Improving a minibinder against Imm1

The target is the immunity protein Imm1 from Streptomyces.

Target sequence: MSKPLPHDPYIEAVVDALTAAGLEPTKAWTSDTELDRYRDDDLYGLACMLDAYLTWEDDHPALNTEKYPQGIALIWDHPAEEWQWAARKDNGHLIQDPEFLPNLGRYSDPAAVVDTVRALLAGEPLSEGHAPYWHLAGSVRAAVDAWAAGETTE

Starting binder sequence: GEEEEKKELSEELILKVQVIHAFFKRLMKKLYKLKALGNAKRIRRIMRKAIGLFLKRMLRIIKKYPENPEVIELIKEVVKEQLEENKDILQ

Co-folded model of the target and the binder:
Amino acid sequence: MSKPLPHDPYIEAVVDALTAAGLEPTKAWTSDTELDRYRDDDLYGLACMLDAYLTWEDDHPALNTEKYPQGIALIWDHPAEEWQWAARKDNGHLIQDPEFLPNLGRYSDPAAVVDTVRALLAGEPLSEGHAPYWHLAGSVRAAVDAWAAGETTE
Amino acid sequence: GEEEEKKELSEELILKVQVIHAFFKRLMKKLYKLKALGNAKRIRRIMRKAIGLFLKRMLRIIKKYPENPEVIELIKEVVKEQLEENKDILQ
């Protein structure tokens, strides 16, 4: 939690854009598994275990509480290649396995994430197009790839 | 205070467990399809490694956060489910 992670700049850009749009998440955090980063040919790329979570709780002013009485979670999970989301229960669990957001790739422009979140929170239809890349997607991808290729085991 | 921080951490860990479990299920589903297409021996080896990674991720959470009974019970539940679902690969 206190150690900087290579996807932090992207997730921070997303949170900043959400905040500027009046959609600040109730909570946002990044993490990793702190497990080995396999360079094994069989699992390479599937073991990049970086993730991020953004949650909007039931008191958030933009949330449609008739549709999502316990809020939602937005999930960035590197191996999944696309952003995911799910509604939550009153115990903090996801109601179901997360749904993919195919318009939002791993490094989609934060503005597109804002548009998607606005629609999700309101309970409105989602965009069907593919979002443009974040203008710094190349640099964050390189940092993440280098992190995954370099062993950071302590 | 301390009780509130513990509840907040538990909720964060529950989300993580659910996401790990969902990803694992999707990965295994893809691997079963690939195994059916051929190269079954290599794909079975990859499946065993994936199961191992899933178990390691879950055990790491229990080890690092041992005072979270709701999280531990969820981990036990999803591990039990996935060991049963994949018992043919583990033999």
């Amino acid at each position: 939690m206190s150690k900087p992670l290579p996807h932090d700049p992207y997730i921070e850009a997303v949170v900043d854009a959400l905040t500027a749009a009046g959609l600040e998440p109730t909570k946002a955090w990044t993490s990793d598994t702190e497990l080995d980063r396999y360079r094994d040919d069989d699992l390479y790329g599937l073991a990049c275990m970086l993730d991020a979570y953004l949650t909007w709780e039931d008191d958030h002013p933009a949330l449609n509480t008739e549709k999502y009485p316990q809020g939602i979670a937005l999930i960035w999970d590197h191996p999944a290649e696309e952003w995911q989301w799910a509604a939550r229960k009153d115990n903090g669990h996801l109601i179901q396995d997360p749904e993919f957001l195919p318009n939002l790739g791993r490094y989609s422009d934060p503005a597109a994430v804002v548009d998607t979140v606005r629609a999700l929170l309101a309970g409105e239809p989602l965009s069907e197009g593919h979002a443009p890349y974040w203008h710094l997607a190349g640099s964050v991808r390189a940092a993440v790839d280098a992190w995954a290729a370099g062993e950071t085991t302590e | 205070g301390e009780e509130e921080e513990k509840k907040e951490l538990s909720e964060e860990l529950i989300l993580k467990v659910q996401v790990i479990h969902a990803f694992f299920k999707r990965l295994m589903k893809k691997l079963y399809k690939l195994k059916a297409l051929g190269n079954a021996k290599r794909i079975r080896r990859i499946m065993r490694k994936a199961i191992g990674l899933f178990l390691k991720r879950m055990l790491r959470i229990i080890k690092k956060y041992p005072e979270n009974p709701e999280v531990i019970e969820l981990i036990k539940e999803v591990v039990k489910e996935q060991l049963e679902e994949n018992k043919d690969i583990l033999q």

All structures and changes in binding described here are computational predictions rather than experimental observations.

The first mutant is p.Glu8Asp/p.Phe23Met/p.Leu37Lys, all in the binder's first helix. Glu8 forms a salt bridge with target Lys27, Phe23 rests on target Pro79, and Leu37 has no lasting contact with Imm1. The mutant comes out ahead of the starting design in the prediction and becomes the reference, the design on which new mutants are built and against which they are judged. Asp8 keeps the salt bridge, Met23 reaches target Ala80 as well as Pro79, and Lys37 stays off the interface. The gain cannot be assigned to any one mutation.

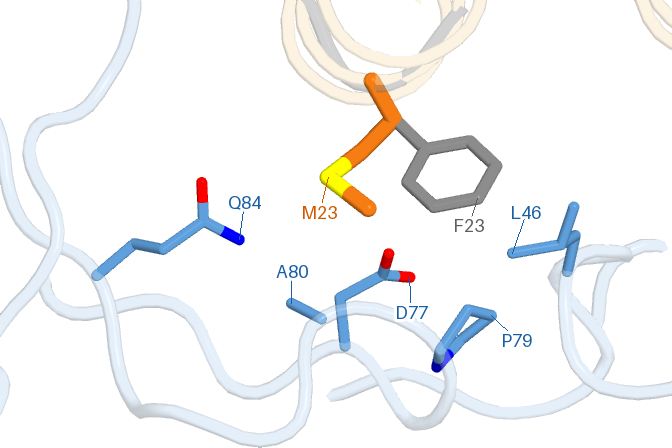
Close-up of p.Phe23Met near target Pro79 and Ala80, with the old side chain gray, the new one orange and target residues blue. Dashes in these pictures mark polar contacts in a single prediction; some don't hold up in repeat predictions, and the text doesn't count them.

Next is p.Lys16Leu/p.Met23Thr/p.Arg26His. Binder Lys16 pairs with target Asp51 and hydrogen bonds to Ser31 and the Asp32 backbone. Met23 lies against target Pro79 and Ala80, while Arg26 bonds to target Gln84 and the Pro98 backbone and leans on Phe100. In the prediction, this mutant comes out far behind. Leu16 only grazes the target, and His26 keeps just the Phe100 contact. Thr23 adds hydrogen bonds to target Asp77 and Gln84, but these probably cannot replace the polar contacts of two long, basic side chains.

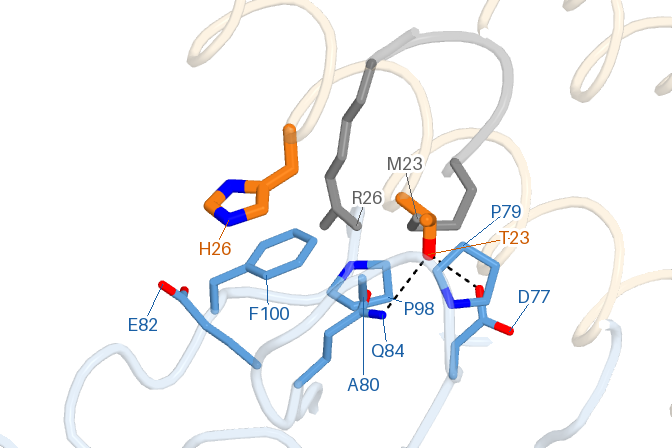
The mutations p.Met23Thr/p.Arg26His beside target Asp77, Pro79, Gln84 and Phe100.

In the second helix, p.Arg57Ile replaces an arginine that lies against target Thr33 and Leu35. This single mutation comes out ahead in the prediction and joins the reference. Ile57 touches target Leu35 and Leu46, and binder Ile20 and Met23 now meet target Met49. The arginine has no salt bridge here, so a compact nonpolar side chain plausibly suits these leucines better.

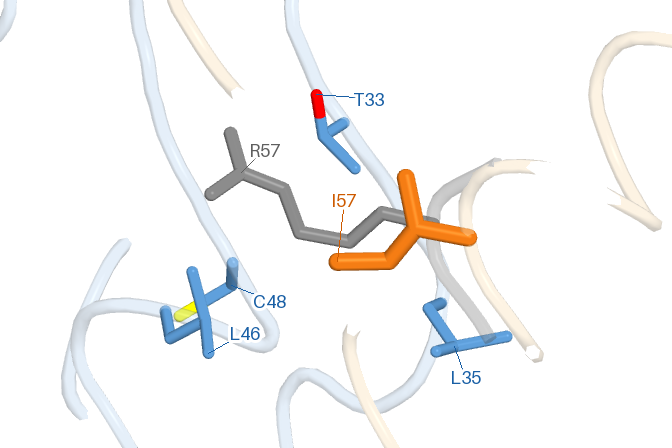
The site of p.Arg57Ile, with target Thr33, Leu35 and Leu46.

The mutant p.Glu12Lys/p.Gln18Met/p.Ala50Arg/p.Leu53Phe spans both helices. Glu12 touches target Trp29, and Gln18 sits on target His93 and Leu94, hydrogen bonding to the latter's backbone. Ala50 brushes target Leu43 and Leu46, and Leu53 meets target Leu46 and Ala47. The prediction places the mutant behind the reference. The binder shifts, Arg50 finds no steady partner, and both salt bridges to target Lys27 disappear. Methionine cannot reproduce the glutamine's hydrogen bond, which is one possible cause among four simultaneous changes.

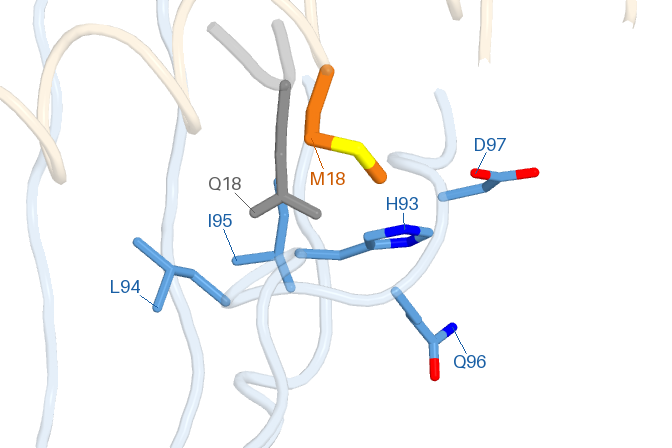
A view of p.Gln18Met with target His93, Leu94 and Ile95.

With p.Glu12Gln/p.Lys16Val/p.Leu74Glu, the affected residues are Glu12 on target Trp29, Lys16 bonded to target Ser31, Thr33 and Asp51, and third-helix Leu74, which skims target His93. The mutant comes out far behind in the prediction. Gln12 and Glu74 touch what their predecessors touch, whereas Val16 trades the entire polar network for a contact with target Tyr53. Losing the lysine is the likeliest explanation, since valine offers neither its reach nor its charge.

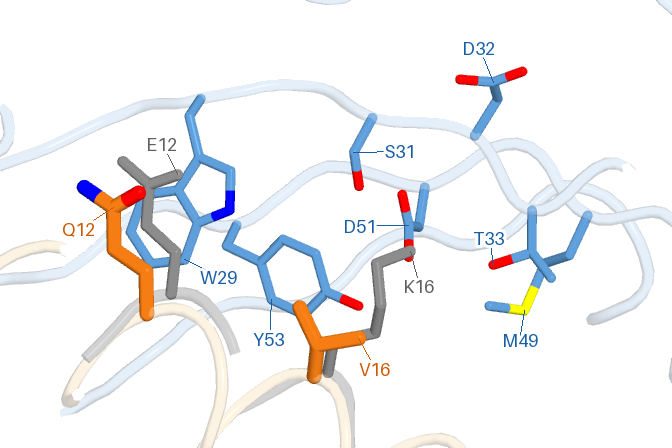
The mutations p.Glu12Gln/p.Lys16Val among target Trp29, Ser31, Asp51 and Tyr53.

The mutation p.Met23Phe restores the starting residue where methionine now contacts target Leu46 and Met49. It comes out about level in the prediction, so the reference keeps Met23. Phe23 lies between target Leu46 and Pro79, suggesting that either large nonpolar side chain can serve this patch. That also cautions against crediting Met23 for the first mutant's gain.

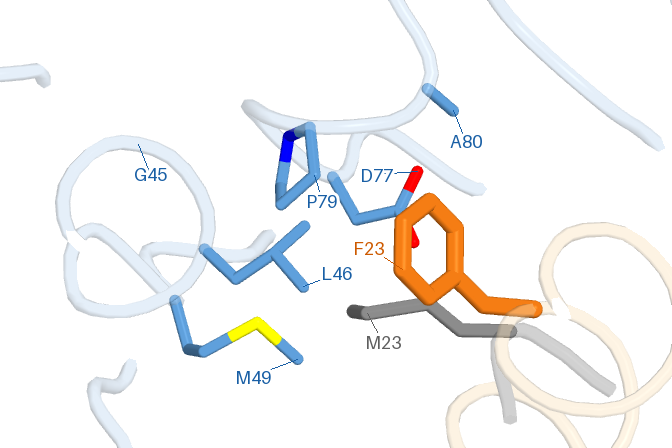
Close-up of p.Met23Phe with target Leu46, Met49 and Pro79.

In p.Ile14Thr/p.Lys25His/p.Ile57Met, Ile14 starts out against target His93, Lys25 paired with target Asp97, and Ile57 against target Leu35 and Leu46. The prediction puts this combination far behind. Thr14 and Met57 retain those neighbors, and His25 makes a hydrogen bond to Asp97 in place of the salt bridge. Weaker charge pairing may contribute, as histidine is mostly neutral, but the contacts do not readily explain so large a drop.

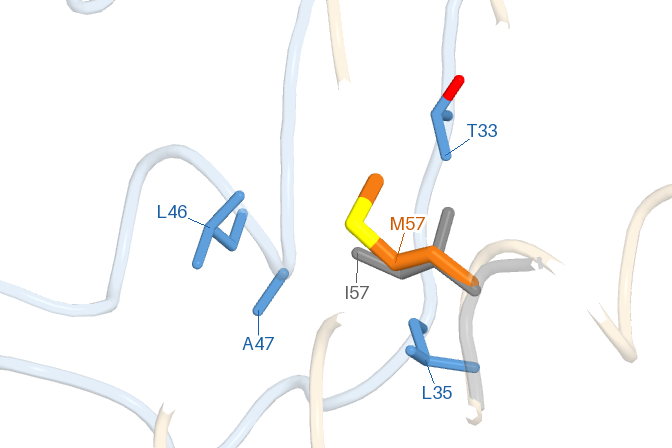
The mutation p.Ile57Met next to target Thr33, Leu35 and Leu46.

Three first-helix residues change in p.Val19Tyr/p.Phe24Val/p.Arg26Val. Val19 nestles against target Tyr53 and Ile75, Phe24 touches target Leu46, and Arg26 engages target Gln84 and Phe100. This mutant comes out far behind in the prediction. It cannot be placed reliably on Imm1, so its new contacts are unknown. Tyrosine may be too bulky for the space at position 19, while the two new valines may be too short for theirs.

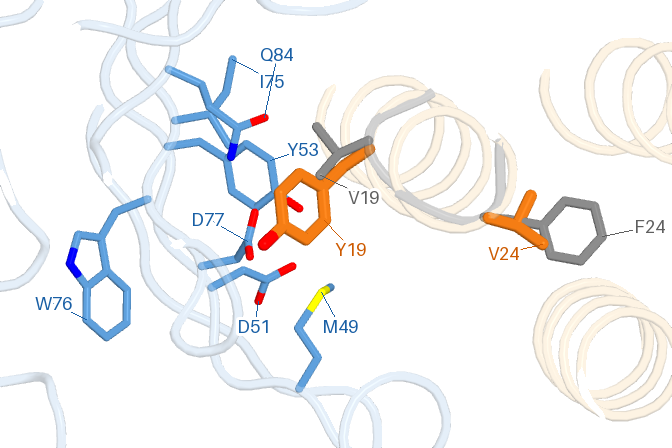
The mutations p.Val19Tyr/p.Phe24Val laid onto the reference pose, with target Met49, Tyr53, Ile75 and Asp77.

On its own, p.Val19Asn puts a polar residue of similar size where valine meets target Tyr53 and Ile75. In the prediction it lands far behind the reference. Asn19 keeps both neighbors and even hydrogen bonds to target Tyr53 and Asp77, although binder Ala22 loses touch with target Asp97. Burying an amide means stripping away its water, and the new bonds probably fail to repay that cost in a spot suited to a small hydrophobic group.

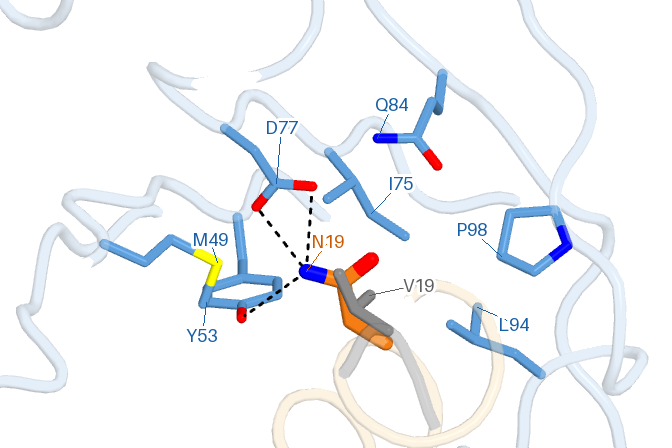
The site of p.Val19Asn, with target Tyr53, Ile75 and Asp77.

Now consider p.Glu12Phe/p.Met23Phe/p.Phe24Trp/p.Leu53Ile. Glu12 contacts target Trp29, while the other three all touch target Leu46, with Met23 also on target Met49 and Leu53 on target Ala47. The mutant comes out ahead in the prediction, and all four mutations enter the reference. Phe12 spreads across target Trp29, Ser31 and Tyr53. Phe23 meets target Leu46 and Pro79, Trp24 covers target Leu46 and Met49, and Ile53 moves to target Leu35. Broader coverage of aromatic and aliphatic surface is a reasonable explanation for the joint effect.

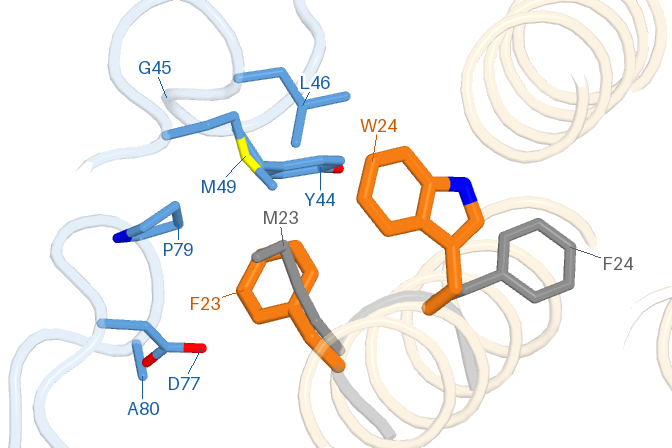
A view of p.Met23Phe/p.Phe24Trp with target Leu46, Met49 and Pro79.

The reversion p.Phe12Glu removes just the ring lying on target Trp29, Ser31 and Tyr53. It comes out behind in the prediction, and Phe12 stays. Glu12 touches only Trp29, and binder Glu11 loses its own contact with that tryptophan. This isolates a contribution from Phe12, probably because its ring covers the target's aromatic pair better than a carboxylate can.

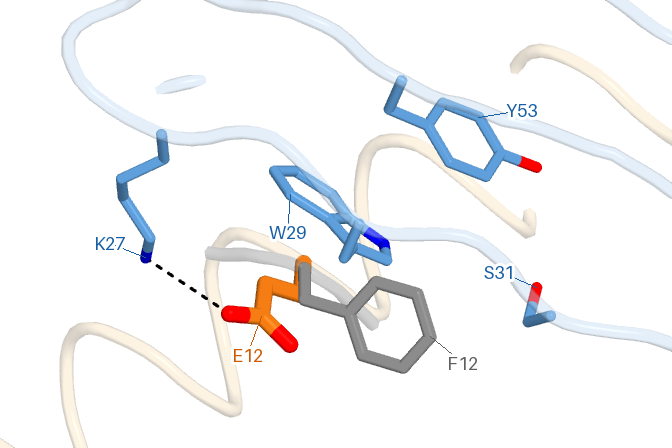
Close-up of p.Phe12Glu beside target Trp29, Ser31 and Tyr53.

The mutant p.Asp8Trp/p.Lys16Trp/p.Leu31Ile/p.Leu34Met alters Asp8, paired with target Lys27, and Lys16, bonded to target Ser31, Thr33 and Asp51. Neither leucine has a steady partner on Imm1. The prediction leaves the mutant far behind. The binder changes position, and neither tryptophan keeps a lasting target contact. Large rings seem to be poor substitutes for these charge pairs, although the two losses cannot be separated.

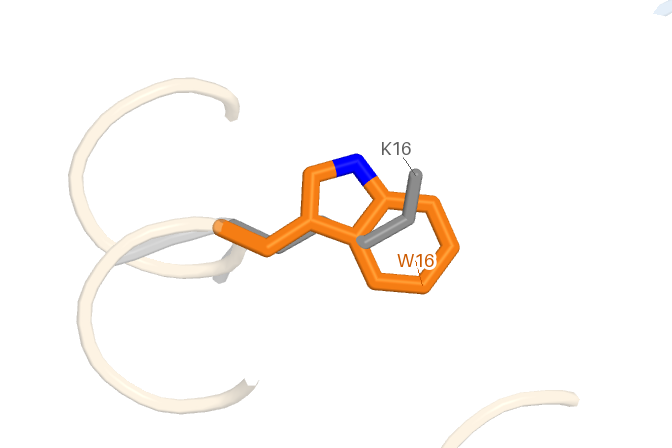
The mutation p.Lys16Trp, with the reference binder laid onto the mutant's pose and no target residue near enough to draw.

In the second helix, p.Lys64Asn replaces a lysine that forms a salt bridge with target Glu34. The two designs come out roughly even in the prediction, and the reference stands. Asn64 hydrogen bonds to the same glutamate, so a positive charge appears to be optional here.

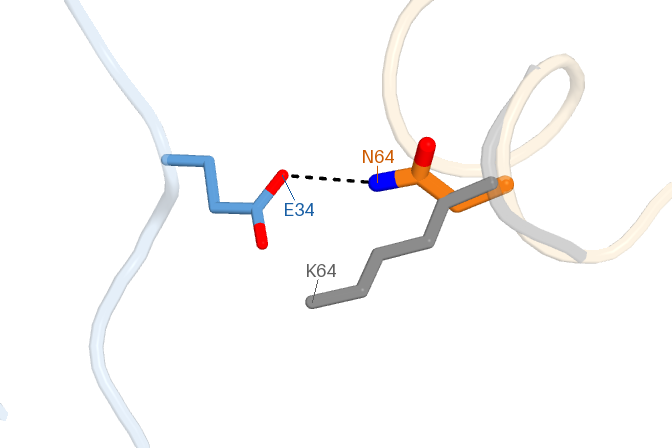
The mutation p.Lys64Asn with target Glu34.

For p.Ala22Glu/p.Arg26Gln/p.Arg45Glu, the existing contacts are Ala22 against target Asp97 and Arg26 with target Gln84 and Phe100. Binder Arg45 has no steady partner. This mutant comes out far behind in the prediction. Glu22 brings a negative charge close to Asp97, which loses its salt bridge with binder Lys25, and Gln26 only brushes target Pro98 and Phe100. Charge repulsion and the loss of the arginine's contacts could both be responsible.

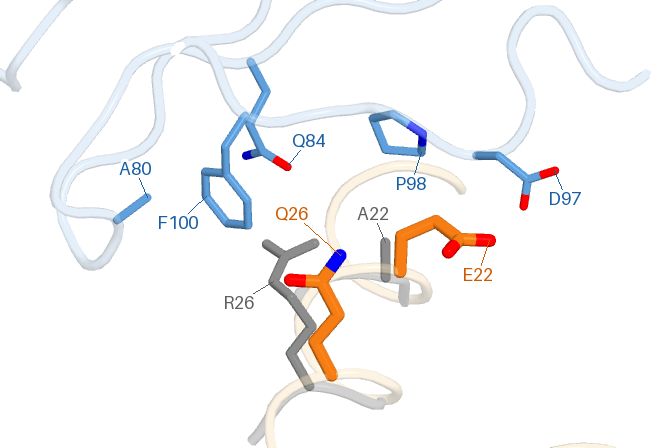
The mutations p.Ala22Glu/p.Arg26Gln near target Gln84, Asp97, Pro98 and Phe100.

The mutation p.Arg60Trp changes an arginine that lies along target Glu34 and hydrogen bonds to its backbone. The prediction shows a near tie, so Arg60 is retained. Trp60 rests on target Thr33 and Glu34, while binder Lys64 loses its salt bridge. The added packing may roughly offset the lost polar contacts.

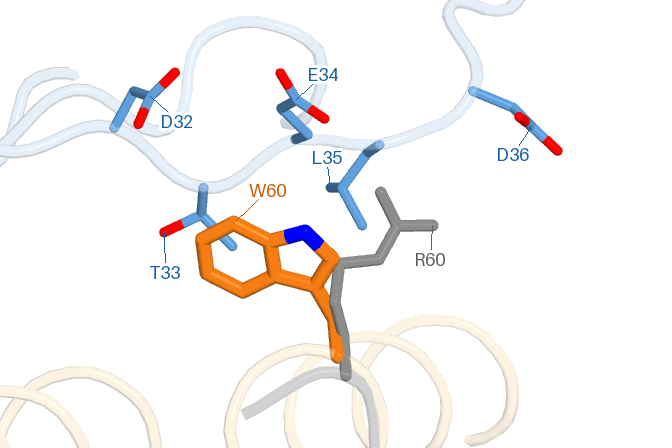
A view of p.Arg60Trp with target Thr33, Glu34 and Leu35.

In p.Trp24Phe/p.Leu31Ile/p.Ile46Val, Trp24 begins on target Leu46 and Met49, Ile46 on target Leu43, and Leu31 without a steady contact. The mutant comes out about level in the prediction and is not carried forward. Phe24 still touches Leu46, binder Phe23 picks up Met49, and Ile31 and Val46 graze Leu43. The neighboring rings seem able to share this patch, so tryptophan is probably not essential.

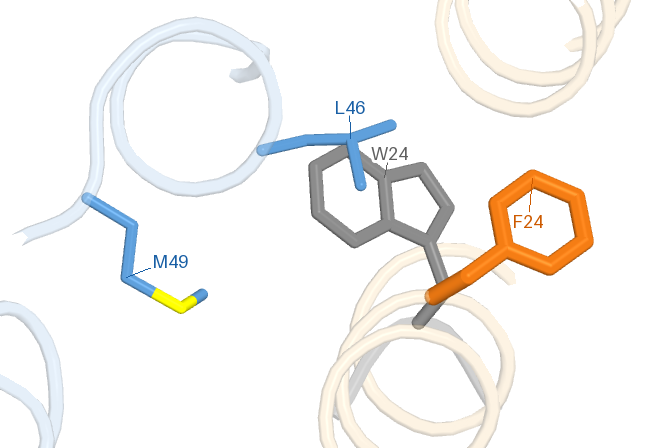
Close-up of p.Trp24Phe with target Leu46 and Met49.

The mutant p.Arg45Lys/p.Arg48Lys/p.Val78Phe changes residues in the second and third helices that have no lasting contact with Imm1. It comes out neither clearly ahead nor behind in the prediction, leaving the reference unchanged. The replacements also stay off the target, which probably explains why they matter so little.

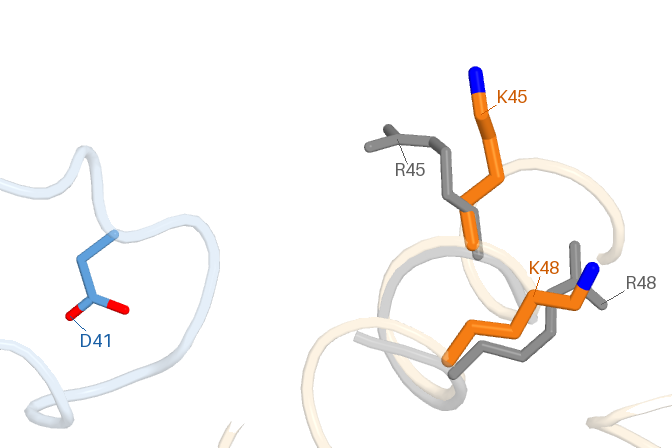
The mutations p.Arg45Lys/p.Arg48Lys with target Asp41.

With p.Phe12Tyr/p.Ile14Val/p.Lys64Tyr/p.Glu70Asp, the changes fall on Phe12 over target Trp29, Ser31 and Tyr53, Ile14 on target His93, Lys64 paired with target Glu34, and Glu70 skimming target Asn91 and His93. The prediction has this mutant far behind. Tyr12 keeps its neighbors and adds hydrogen bonds to target Ser31 and Asp51, Val14 still meets His93, and Tyr64 has no steady partner. Binder Trp24 and Ile53 also lose their hydrophobic contacts. Those losses may matter, as may a hydroxyl intruding on the partners of binder Lys16, but no single cause is isolated.

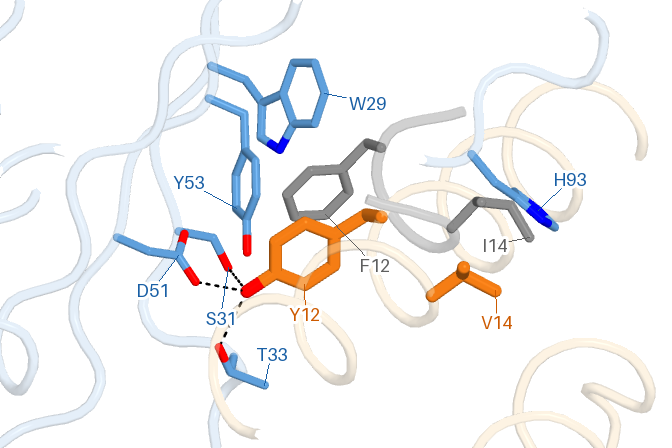
The mutations p.Phe12Tyr/p.Ile14Val among target Trp29, Ser31, Asp51, Tyr53 and His93.

The best design overall is therefore the reference established by p.Glu12Phe/p.Met23Phe/p.Phe24Trp/p.Leu53Ile. It comes out far ahead of the starting binder in the prediction, with a confidently modelled interface. Because position 23 returns to phenylalanine, its net changes are p.Glu8Asp/p.Glu12Phe/p.Phe24Trp/p.Leu37Lys/p.Leu53Ile/p.Arg57Ile.

Final binder sequence: GEEEEKKDLSEFLILKVQVIHAFWKRLMKKLYKLKAKGNAKRIRRIMRKAIGIFLKIMLRIIKKYPENPEVIELIKEVVKEQLEENKDILQ

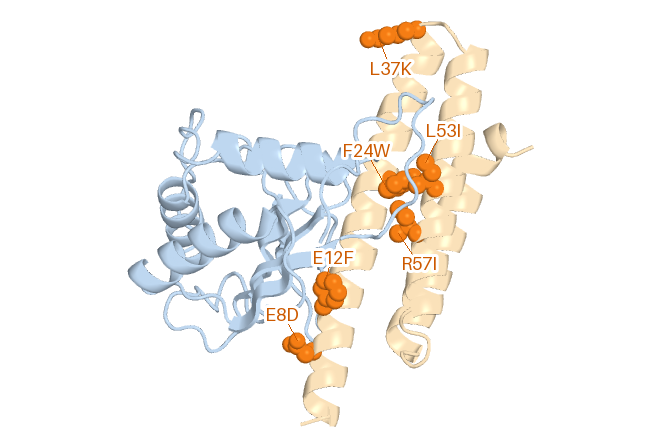
The whole final complex, with the target pale blue, the binder pale orange and side chains that differ from the start as orange spheres.

For Imm1, the predictions favor a binder whose first helix carries most of the interface, supported by the second. The clearest preferences come from single mutations: phenylalanine over glutamate at 12, against target Trp29 and Tyr53; small, nonpolar valine over asparagine at 19, against target Tyr53 and Ile75; and isoleucine over arginine at 57, beside target Leu35. Large nonpolar residues suit the patch around target Leu46 and Met49, with methionine or phenylalanine accepted at 23 and phenylalanine or tryptophan at 24.

The predictions also favor keeping binder Lys16 for target Ser31, Thr33 and Asp51, and binder Arg26 for target Gln84 and Phe100. Every mutant replacing either falls far behind, though always alongside other mutations. More tentatively, they favor binder Ile14 and Gln18 at the target's His93 loop, an acid at 8 facing target Lys27, and binder Ala22 and Lys25 by target Asp97. Binder positions 60 and 64 allow some variation, as do the noncontacting 45, 48 and 78.

The changes to avoid for predicted binding are a polar or probably a bulky residue at 19, a hydrophobic replacement at 16, and an acid beside target Asp97. An extra hydrogen bond is not enough reason to keep a mutation, since mutants that gain them at 12, 19 or 23 still come out far behind in the prediction.